# Redesigning an antibody Fv against an Lrp/AsnC family regulator

The target was an Lrp/AsnC family transcriptional regulator from Streptomyces umbrinus: MAVEDALKPFSRRVDPAALGYGLVAFMSLTMSQAEPESVHEGLLALPEVVEVHYTTGDADLLAHVVAMDTTDLHRITKAILAIDGVDRTSTAISLAEVIPYRPRSLLHRLANG

The starting Fv, numbered sequentially along each chain, was: VH: QVQLQESGPGLVKPSETLSLTCTVSGFSGSVLYIHWVRQAPGKGLEWLGVISLEGNTGYNTPFTSRLTISVDTSKNQFSLKLSSVTAADTAVYYCARLISSQPGHWGQGTLVTVSS VL: EIVLTQSPDFQSVTPKEKVTITCRASQSVLFKLHWYQQKPDQSPKLLIKHADELESGIPSRFSGSGSGTDFTLTINSLEAEDAATYYCQQRMNGQYTFGQGTKLEIK

Backbone model:
């Protein structure tokens, strides 16, 4: 059995830009420690929030957010700030994707290594 | 529909511990925050603290040394204990669901008098 | 930490008049300011959330405005049943604070 047969095609991620979400932003969130469930539920309810991580440092969460434009990003930012337990946001808009998501390089290392 | 009911003694002696229970009925879901708020006679509202179903708490800073809020999820009961009470702790005590994106719901309140 | 100061503390008002109540925060609360009504011998009731969003079931004569540190509750054409105490409230940094209240009485 070849190694390629054990590697099922991973679902290609839908590119949000193809759906009209051409703006990418990374948001650092500060949250109340008394209300973590409300924060998680509220973020999950926003489809423009494509992933969220707990982080170390001054902020509590880092969210990957997509938007159609800056007006849409402003709307999404207000929606995130309205979540009970979200206190502050700090947003960095992505100017360019320099290195895309690429686990294939890691797979090649493990397969050759 | 969600209902909140405060219960406990109406009279507490100075230096003792004030102990109240909030019973929540009609709730179905995974996220619930219960707040305790008090109101001294003729005065404004004073937030005491909050607790989640998972036992995560937040307290109003001046009360951190005297106040304990707890939950018994098997009984849908939320408890408040305020130690070393004085006449200044005489108030109507409310339990409430203050989540602003959800329907706000307050109990009817219970008067606790601190007196010899 | 964040202090909410309401103005006025008390106002005697006539039915059908427009009433304005202000709330000033000691630090920015963004748009995260809420208004409650408490009628005599009743529990508080949420009127306005997020500065200007009218809660379901609240009459349209109530409105809110403001952001940052300065907020206003307006009652357009006061009714007798609006005699109550009004509180602003915020929840930044896990601390819930109320303003000192504004009591409205009917002349």
């Amino acid at each position: 059995m070849a190694v390629e047969d054990a590697l099922k095609p991973f679902s290609r991620r839908v590119d949000p830009a193809a759906l009209g979400y051409g703006l990418v932003a990374f948001m650092s969130l500060t949250m109340s420690q008394a209300e973590p469930e409300s924060v998680h539920e509220g973020l999950l309810a926003l489809p423009e929030v494509v992933e969220v991580h707990y982080t170390t440092g001054d902020a509590d969460l880092l969210a990957h957010v997509v938007a159609m434009d800056t007006t849409d990003l402003h709307r999404i930012t207000k929606a995130i700030l309205a979540i009970d337990g979200v206190d502050r946001t700090s947003t960095a808009i992505s100017l360019a994707e320099v290195i895309p998501y690429r686990p294939r390089s890691l797979l090649h290392r493990l397969a050759n290594g | 529909q969600v209902q909140l009911q405060e219960s406990g003694p109406g009279l507490v002696k100075p230096s003792e511990t004030l102990s109240l229970t909030c019973t929540v009925s009609g709730f179905s879901g995974s996220v619930l925050y219960i707040h305790w708020v008090r109101q001294a006679p003729g005065k404004g509202l004073e937030w005491l603290g909050v607790i989640s179903l998972e036992g995560n708490t937040g307290y109003n800073t001046p009360f951190t040394s005297r106040l304990t809020i707890s939950v018994d999820t098997s009984k849908n009961q939320f408890s408040l204990k305020l130690s070393s009470v004085t006449a200044a702790d005489t108030a109507v005590y409310y339990c409430a669901r203050l989540i602003s994106s959800q329907p706000g719901h307050w109990g009817q309140g219970t008067l606790v008098t601190v007196s010899s | 930490e964040i202090v909410l100061t309401q103005s006025p503390d008390f106002q005697s008002v006539t039915p059908k008049e427009k009433v304005t109540i202000t709330c000033r925060a000691s630090q920015s609360v963004l748009f995260k300011l809420h208004w409650y009504q408490q009628k005599p011998d009743q529990s508080p009731k949420l009127l306005i959330k997020h500065a200007d969003e009218l809660e379901s079931g609240i009459p349209s004569r109530f409105s809110g405005s403001g952001s940052g540190t300065d907020f206003t509750l307006t009652i357009n054409s006061l009714e007798a049943e609006d005699a109550a105490t009004y509180y602003c409230q915020q929840r930044m940094n896990g601390q819930y604070t109320f303003g000192q209240g504004t009591k409205l009485e009917i002349k």

All structures and outcomes here were computed, and none was measured in an assay.

## The light chain near target L81 and D84

The first step combined light-chain F31->Q and R91->K. F31 lay against target K78, L81 and A82, while R91 formed salt bridges with target E35 and D84. Compared with the starting parent, the pair was predicted to reduce affinity sharply. The variant could not be placed reliably on the target, and both substitutions were dropped. Glutamine offers less nonpolar surface than phenylalanine, and lysine lacks arginine's broad hydrogen-bonding head, so either could have been responsible.

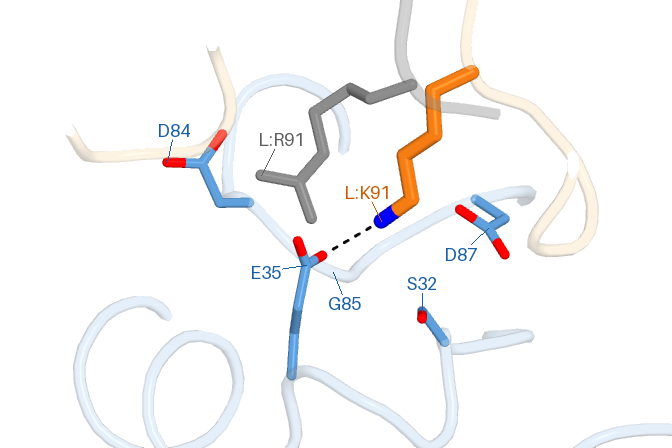
Light-chain R91->K with target S32, E35, D84 and D87, showing the old side chain in gray, the new in orange and target residues in blue. Dashes in these pictures mark polar contacts in a single prediction; the discussion ignores those that don't recur across predictions.

## Around target E35 and E37

Next came heavy-chain E54->K. The glutamate rested against target E37, putting like charges close together. The predicted result was enhanced binding, and the variant became the parent. K54 still touched E37 without forming a salt bridge, so the likely benefit was relief from repulsion.

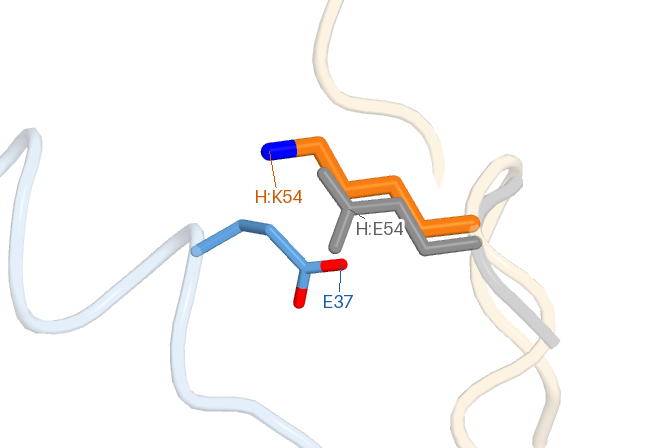
Heavy-chain E54->K beside target E37.

Heavy-chain T57->L was then paired with light-chain Y96->W. T57 only grazed target A34, and Y96 hydrogen-bonded to target E35. With both introduced, the modelled complex was tighter, and both were carried forward. L57 still just grazed A34, W96 traded the hydrogen bond for packing against E35, and light-chain M92 settled against target D87. Closer packing may have helped, though neither substitution was tested alone.

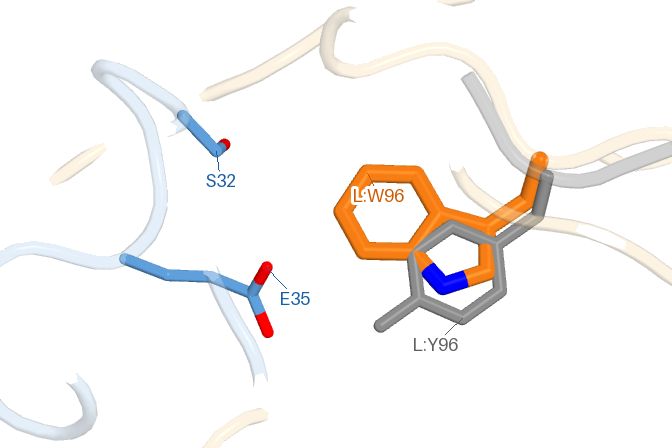
Light-chain Y96->W with target S32 and E35.

## CDR-L3 and the heavy-chain loops

The next step made light-chain R91->Y and N93->D. In the parent, R91 formed a salt bridge with target E35 and leaned on D84, while the backbone of N93 hydrogen-bonded to target D87. This variant fell far short of the parent in predicted binding, with no dependable bound structure. Removing a positive charge and adding a negative one probably suited this acidic surface poorly.

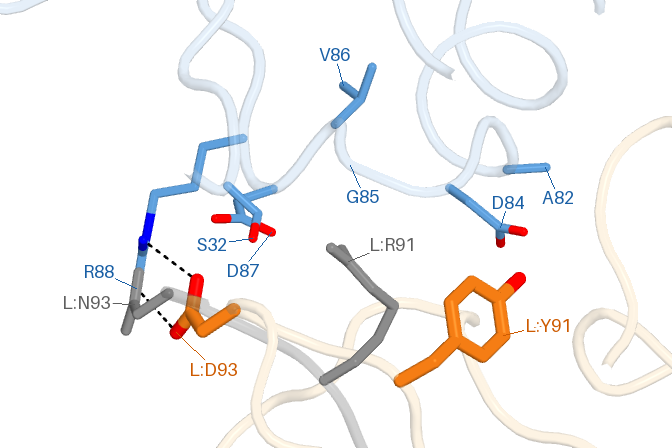
Light-chain R91->Y and N93->D with target D84, D87 and R88.

Heavy-chain V31->D, Y33->D and G58->M followed. V31 touched target E37 and E41, and G58 brushed A34. Y33 lay along target E35, E37 and S38, hydrogen-bonding to their backbone and to the E37 side chain. The set was predicted to lower affinity greatly, and no reliable complex emerged. Plausibly, the aspartates were repelled by the target's glutamates and could not replace the tyrosine's contacts.

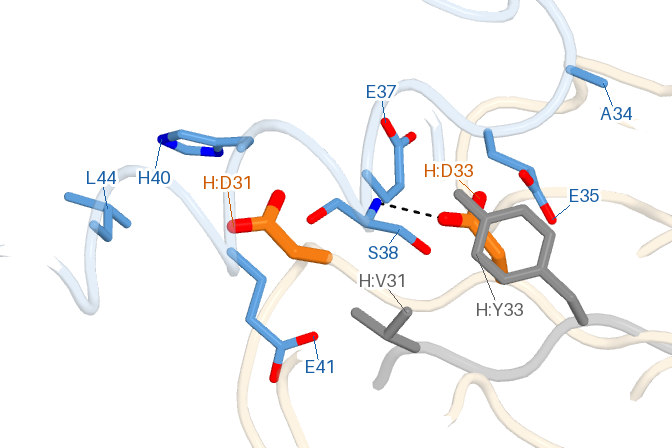
Heavy-chain Y33->D and V31->D with target E35, E37, S38 and E41.

Another step joined heavy-chain Q102->Y to light-chain N93->D and W96->Y. Q102 had no lasting target contact, N93 held its backbone bond to target D87, and W96 rested on target E35. There was no net effect on computed binding, so the parent stayed. Y102 hydrogen-bonded to target E41, and Y96 to E35. D93 kept the backbone bond and gained a salt bridge with target R88, but sat near the like-charged D87. Gains and costs may have cancelled.

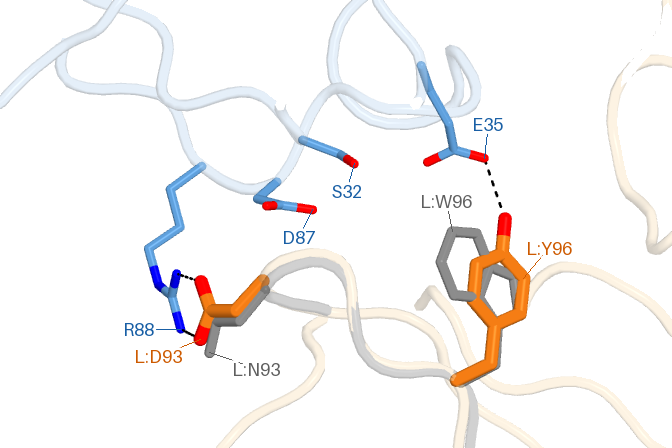
Light-chain N93->D and W96->Y with target S32, E35, D87 and R88.

## Contacts with the target's backbone

Heavy-chain V31->L, Y33->W and S101->I each enlarged a side chain. V31 sat against target E37 and E41, Y33 gripped the backbone around E37, and S101 skimmed target D84. With these introduced, the complex was predicted to be far weaker, and its geometry was uncertain. Tryptophan lacks tyrosine's hydroxyl, so lost hydrogen bonds were a possible cause, as was crowding at any of these positions.

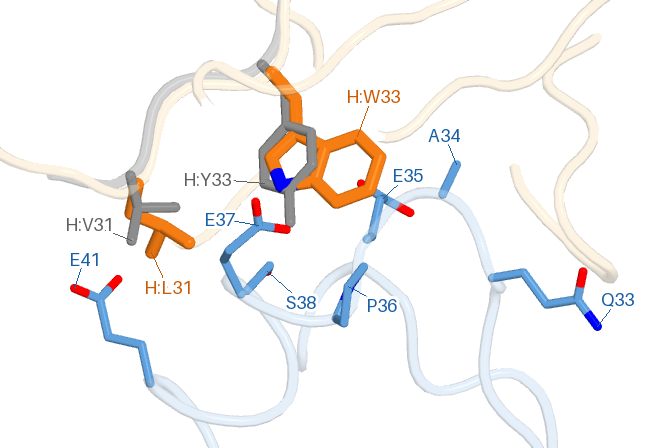
Heavy-chain Y33->W and V31->L, laid onto the parent's pose, with target E35, E37, S38 and E41.

Heavy-chain S52->G came with light-chain K32->N. S52 hydrogen-bonded to target E37, and K32 to the backbone of target L81, I83 and V86. The resulting Fv badly underperformed the parent in modelled binding and found no convincing placement. Glycine has no hydroxyl, and asparagine was probably too short to reach where lysine had, but the two effects could not be separated.

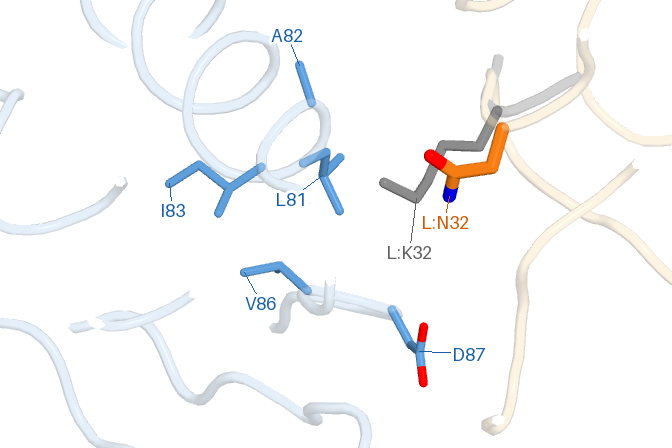
Light-chain K32->N, laid onto the parent's pose, with target L81, I83 and V86.

## CDR-L3 and CDR-H3 around target D84

Light-chain R91->K was next combined with light-chain M92->H. R91 paired with target E35 and touched D84, while M92 lay against target D87. Relative to the parent, affinity was predicted to fall steeply. K91 kept the E35 salt bridge but lost D84, H92 hardly reached D87, and light-chain W96 came away from E35. New contacts, from heavy-chain S30 to target E41 and light-chain K32 to target L81, did not compensate. Arginine's shape may matter as well as its charge, although losing methionine could also explain the drop.

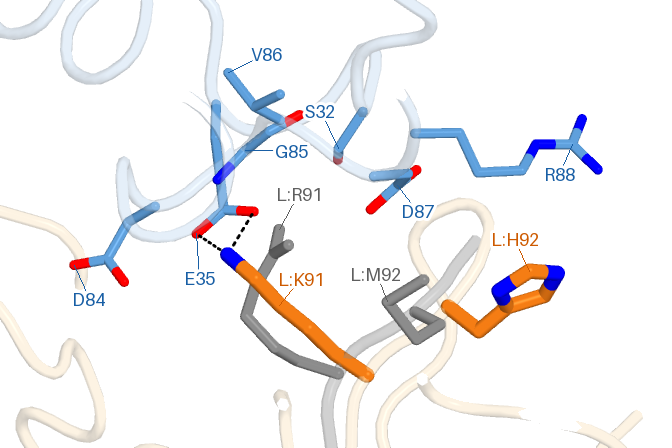
Light-chain R91->K and M92->H with target E35, D84 and D87.

The following step made heavy-chain I99->S and Q102->Y with light-chain W96->Y. I99 pressed against target D84, Q102 had no stable partner, and W96 touched target E35. Binding was enhanced in the prediction, and all three entered the parent. Each new hydroxyl hydrogen-bonded to a target acid: S99 to D84, Y102 to E41 and Y96 to E35. Y102 also rested against E41. Both tyrosines had appeared earlier, alongside light-chain N93->D, without net gain, hinting that serine suited the charged D84 better than nonpolar isoleucine did.

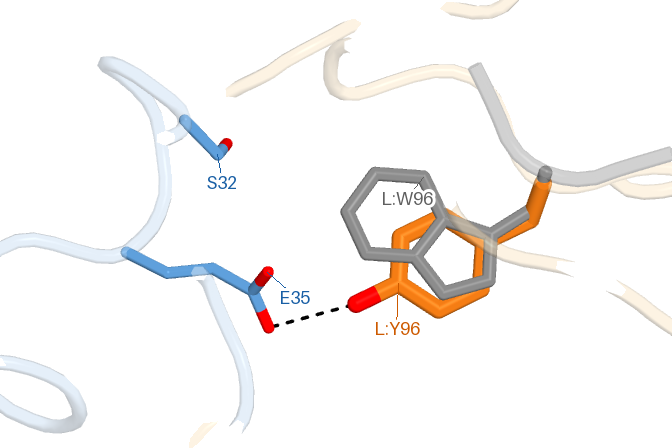
Light-chain W96->Y with target S32 and E35.

## The light chain beside target D87 and R88

Light-chain N93->D was then tried alone, at the residue whose backbone bonded to target D87. The modelled complex was about as tight as before, and N93 stayed. D93 again kept that bond and paired with target R88 while approaching the negative D87. Hydrogen bonds to the target's backbone were lost at A82, from heavy-chain S100, and at I83, from light-chain K32. These costs apparently offset the salt bridge.

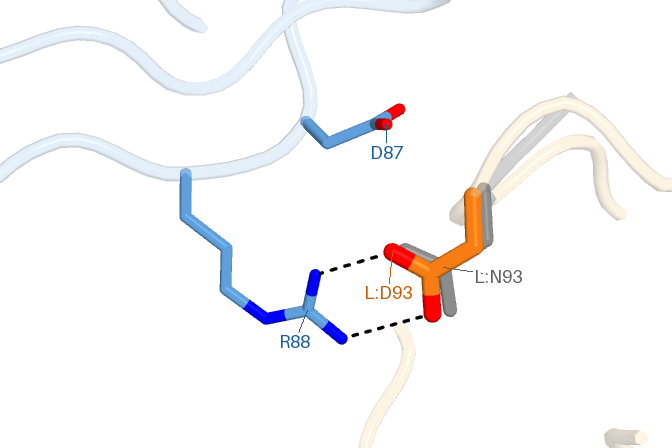
Light-chain N93->D with target D87 and R88.

The next step coupled light-chain N93->D, again beside target D87, with light-chain V29->I, at a position without consistent target contact. This variant roughly matched the parent in predicted binding and was not kept. I29 found no steady partner, D93 met the same attraction and repulsion, and light-chain K32 again lost its bond to target I83, suggesting a similar trade.

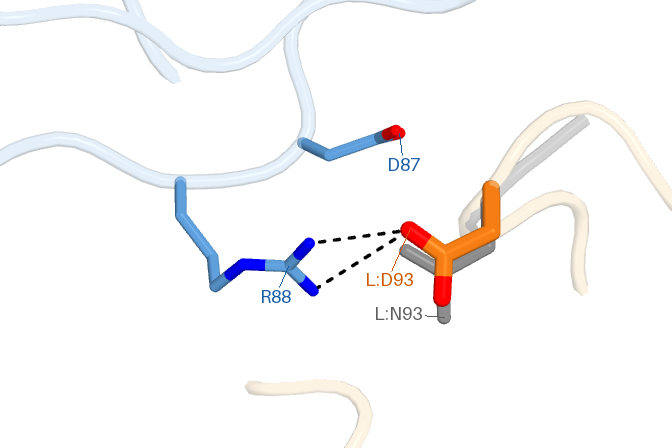
Light-chain N93->D beside target D87 and R88.

## The heavy chain along target P36 and E37

Heavy-chain Y33->W was paired with heavy-chain N56->Q. Y33 held target E35, E37 and S38, while N56 touched target P36 and hydrogen-bonded to E37. The substitutions were predicted to cut affinity severely, leaving no trustworthy pose. Although chemically conservative, both move hydrogen-bonding atoms, which this site may tolerate poorly.

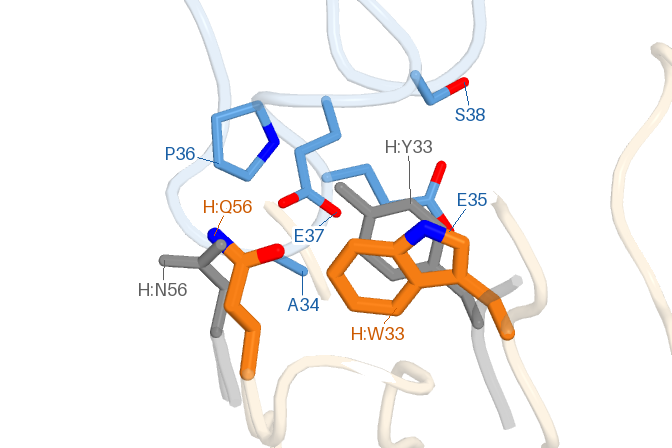
Heavy-chain Y33->W and N56->Q with target E35, P36, E37 and S38.

## Outlying heavy-chain positions and the light-chain loops

Heavy-chain G29->V and G104->H were introduced with light-chain N93->D. Neither glycine engaged the target steadily, and N93 had its backbone bond to target D87. Computed binding showed no net change, and the parent stood. V29 and H104 made no lasting contacts, which probably explains why they were tolerated. D93 behaved as it had alone, with the same bonds lost elsewhere, while light-chain M92 gained contact with target R88.

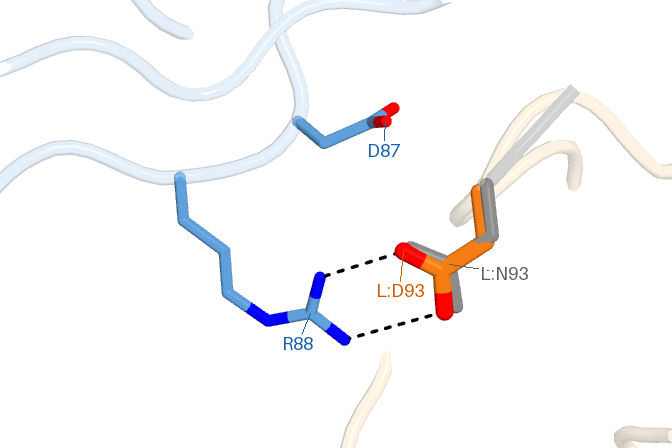
Light-chain N93->D near target D87 and R88.

Light-chain L30->I altered a residue lying against target L81. The predicted complex was essentially no different in strength, and L30 was retained. I30 also touched L81, so either branched hydrophobic side chain seemed adequate.

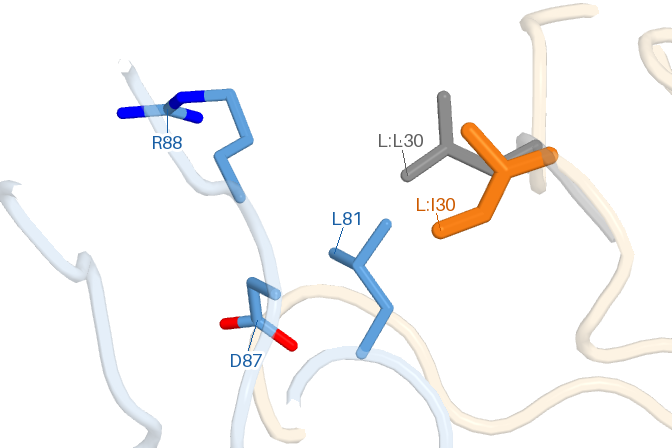
Light-chain L30->I with target L81, D87 and R88.

## The whole interface

The best design carried heavy-chain E54->K, T57->L, I99->S and Q102->Y, with light-chain position 96 back at tyrosine: VH: QVQLQESGPGLVKPSETLSLTCTVSGFSGSVLYIHWVRQAPGKGLEWLGVISLKGNLGYNTPFTSRLTISVDTSKNQFSLKLSSVTAADTAVYYCARLSSSYPGHWGQGTLVTVSS VL: EIVLTQSPDFQSVTPKEKVTITCRASQSVLFKLHWYQQKPDQSPKLLIKHADELESGIPSRFSGSGSGTDFTLTINSLEAEDAATYYCQQRMNGQYTFGQGTKLEIK

Its predicted binding was far better than the starting design's, with moderate confidence in the modelled interface.

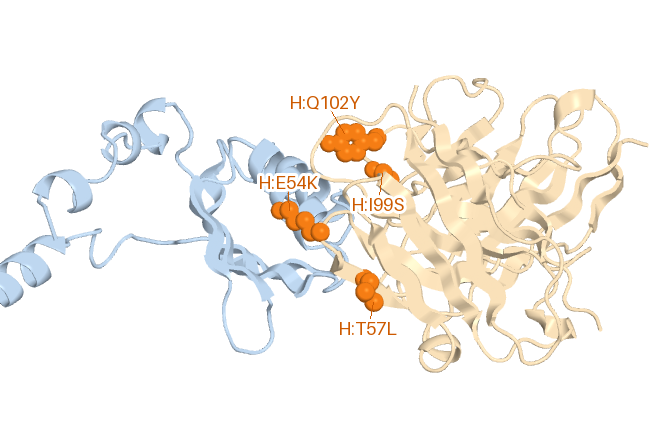
The final complex, with the target pale blue, the binder pale orange and side chains that differ from the start as orange spheres.

The predictions favored a binder that meets this target's acids with hydroxyls, amides and positive charge. Around target E35 to E41, that meant heavy-chain Y33 along the backbone, with V31, S52, K54 and N56 surrounding target E37 and Y102 reaching E41. Light-chain Y96 bonded to E35, where tryptophan was also accommodated.

Target D84 was held by the small hydroxyl side chains of heavy-chain S99 and S100 and by light-chain R91. Nearby, light-chain L30 and F31 supplied nonpolar surface over target L81, K32 and H50 bonded to the target's backbone, and M92 and N93 met target D87.

The predictions argued against acidic residues near target E37, and showed no gain from an aspartate that paired with R88 while sitting beside D87. Every variant replacing heavy-chain Y33 or light-chain R91 fared far worse, as did the one replacing heavy-chain S52 and light-chain K32. None of these was changed alone, but the results favored keeping them, even over similar side chains.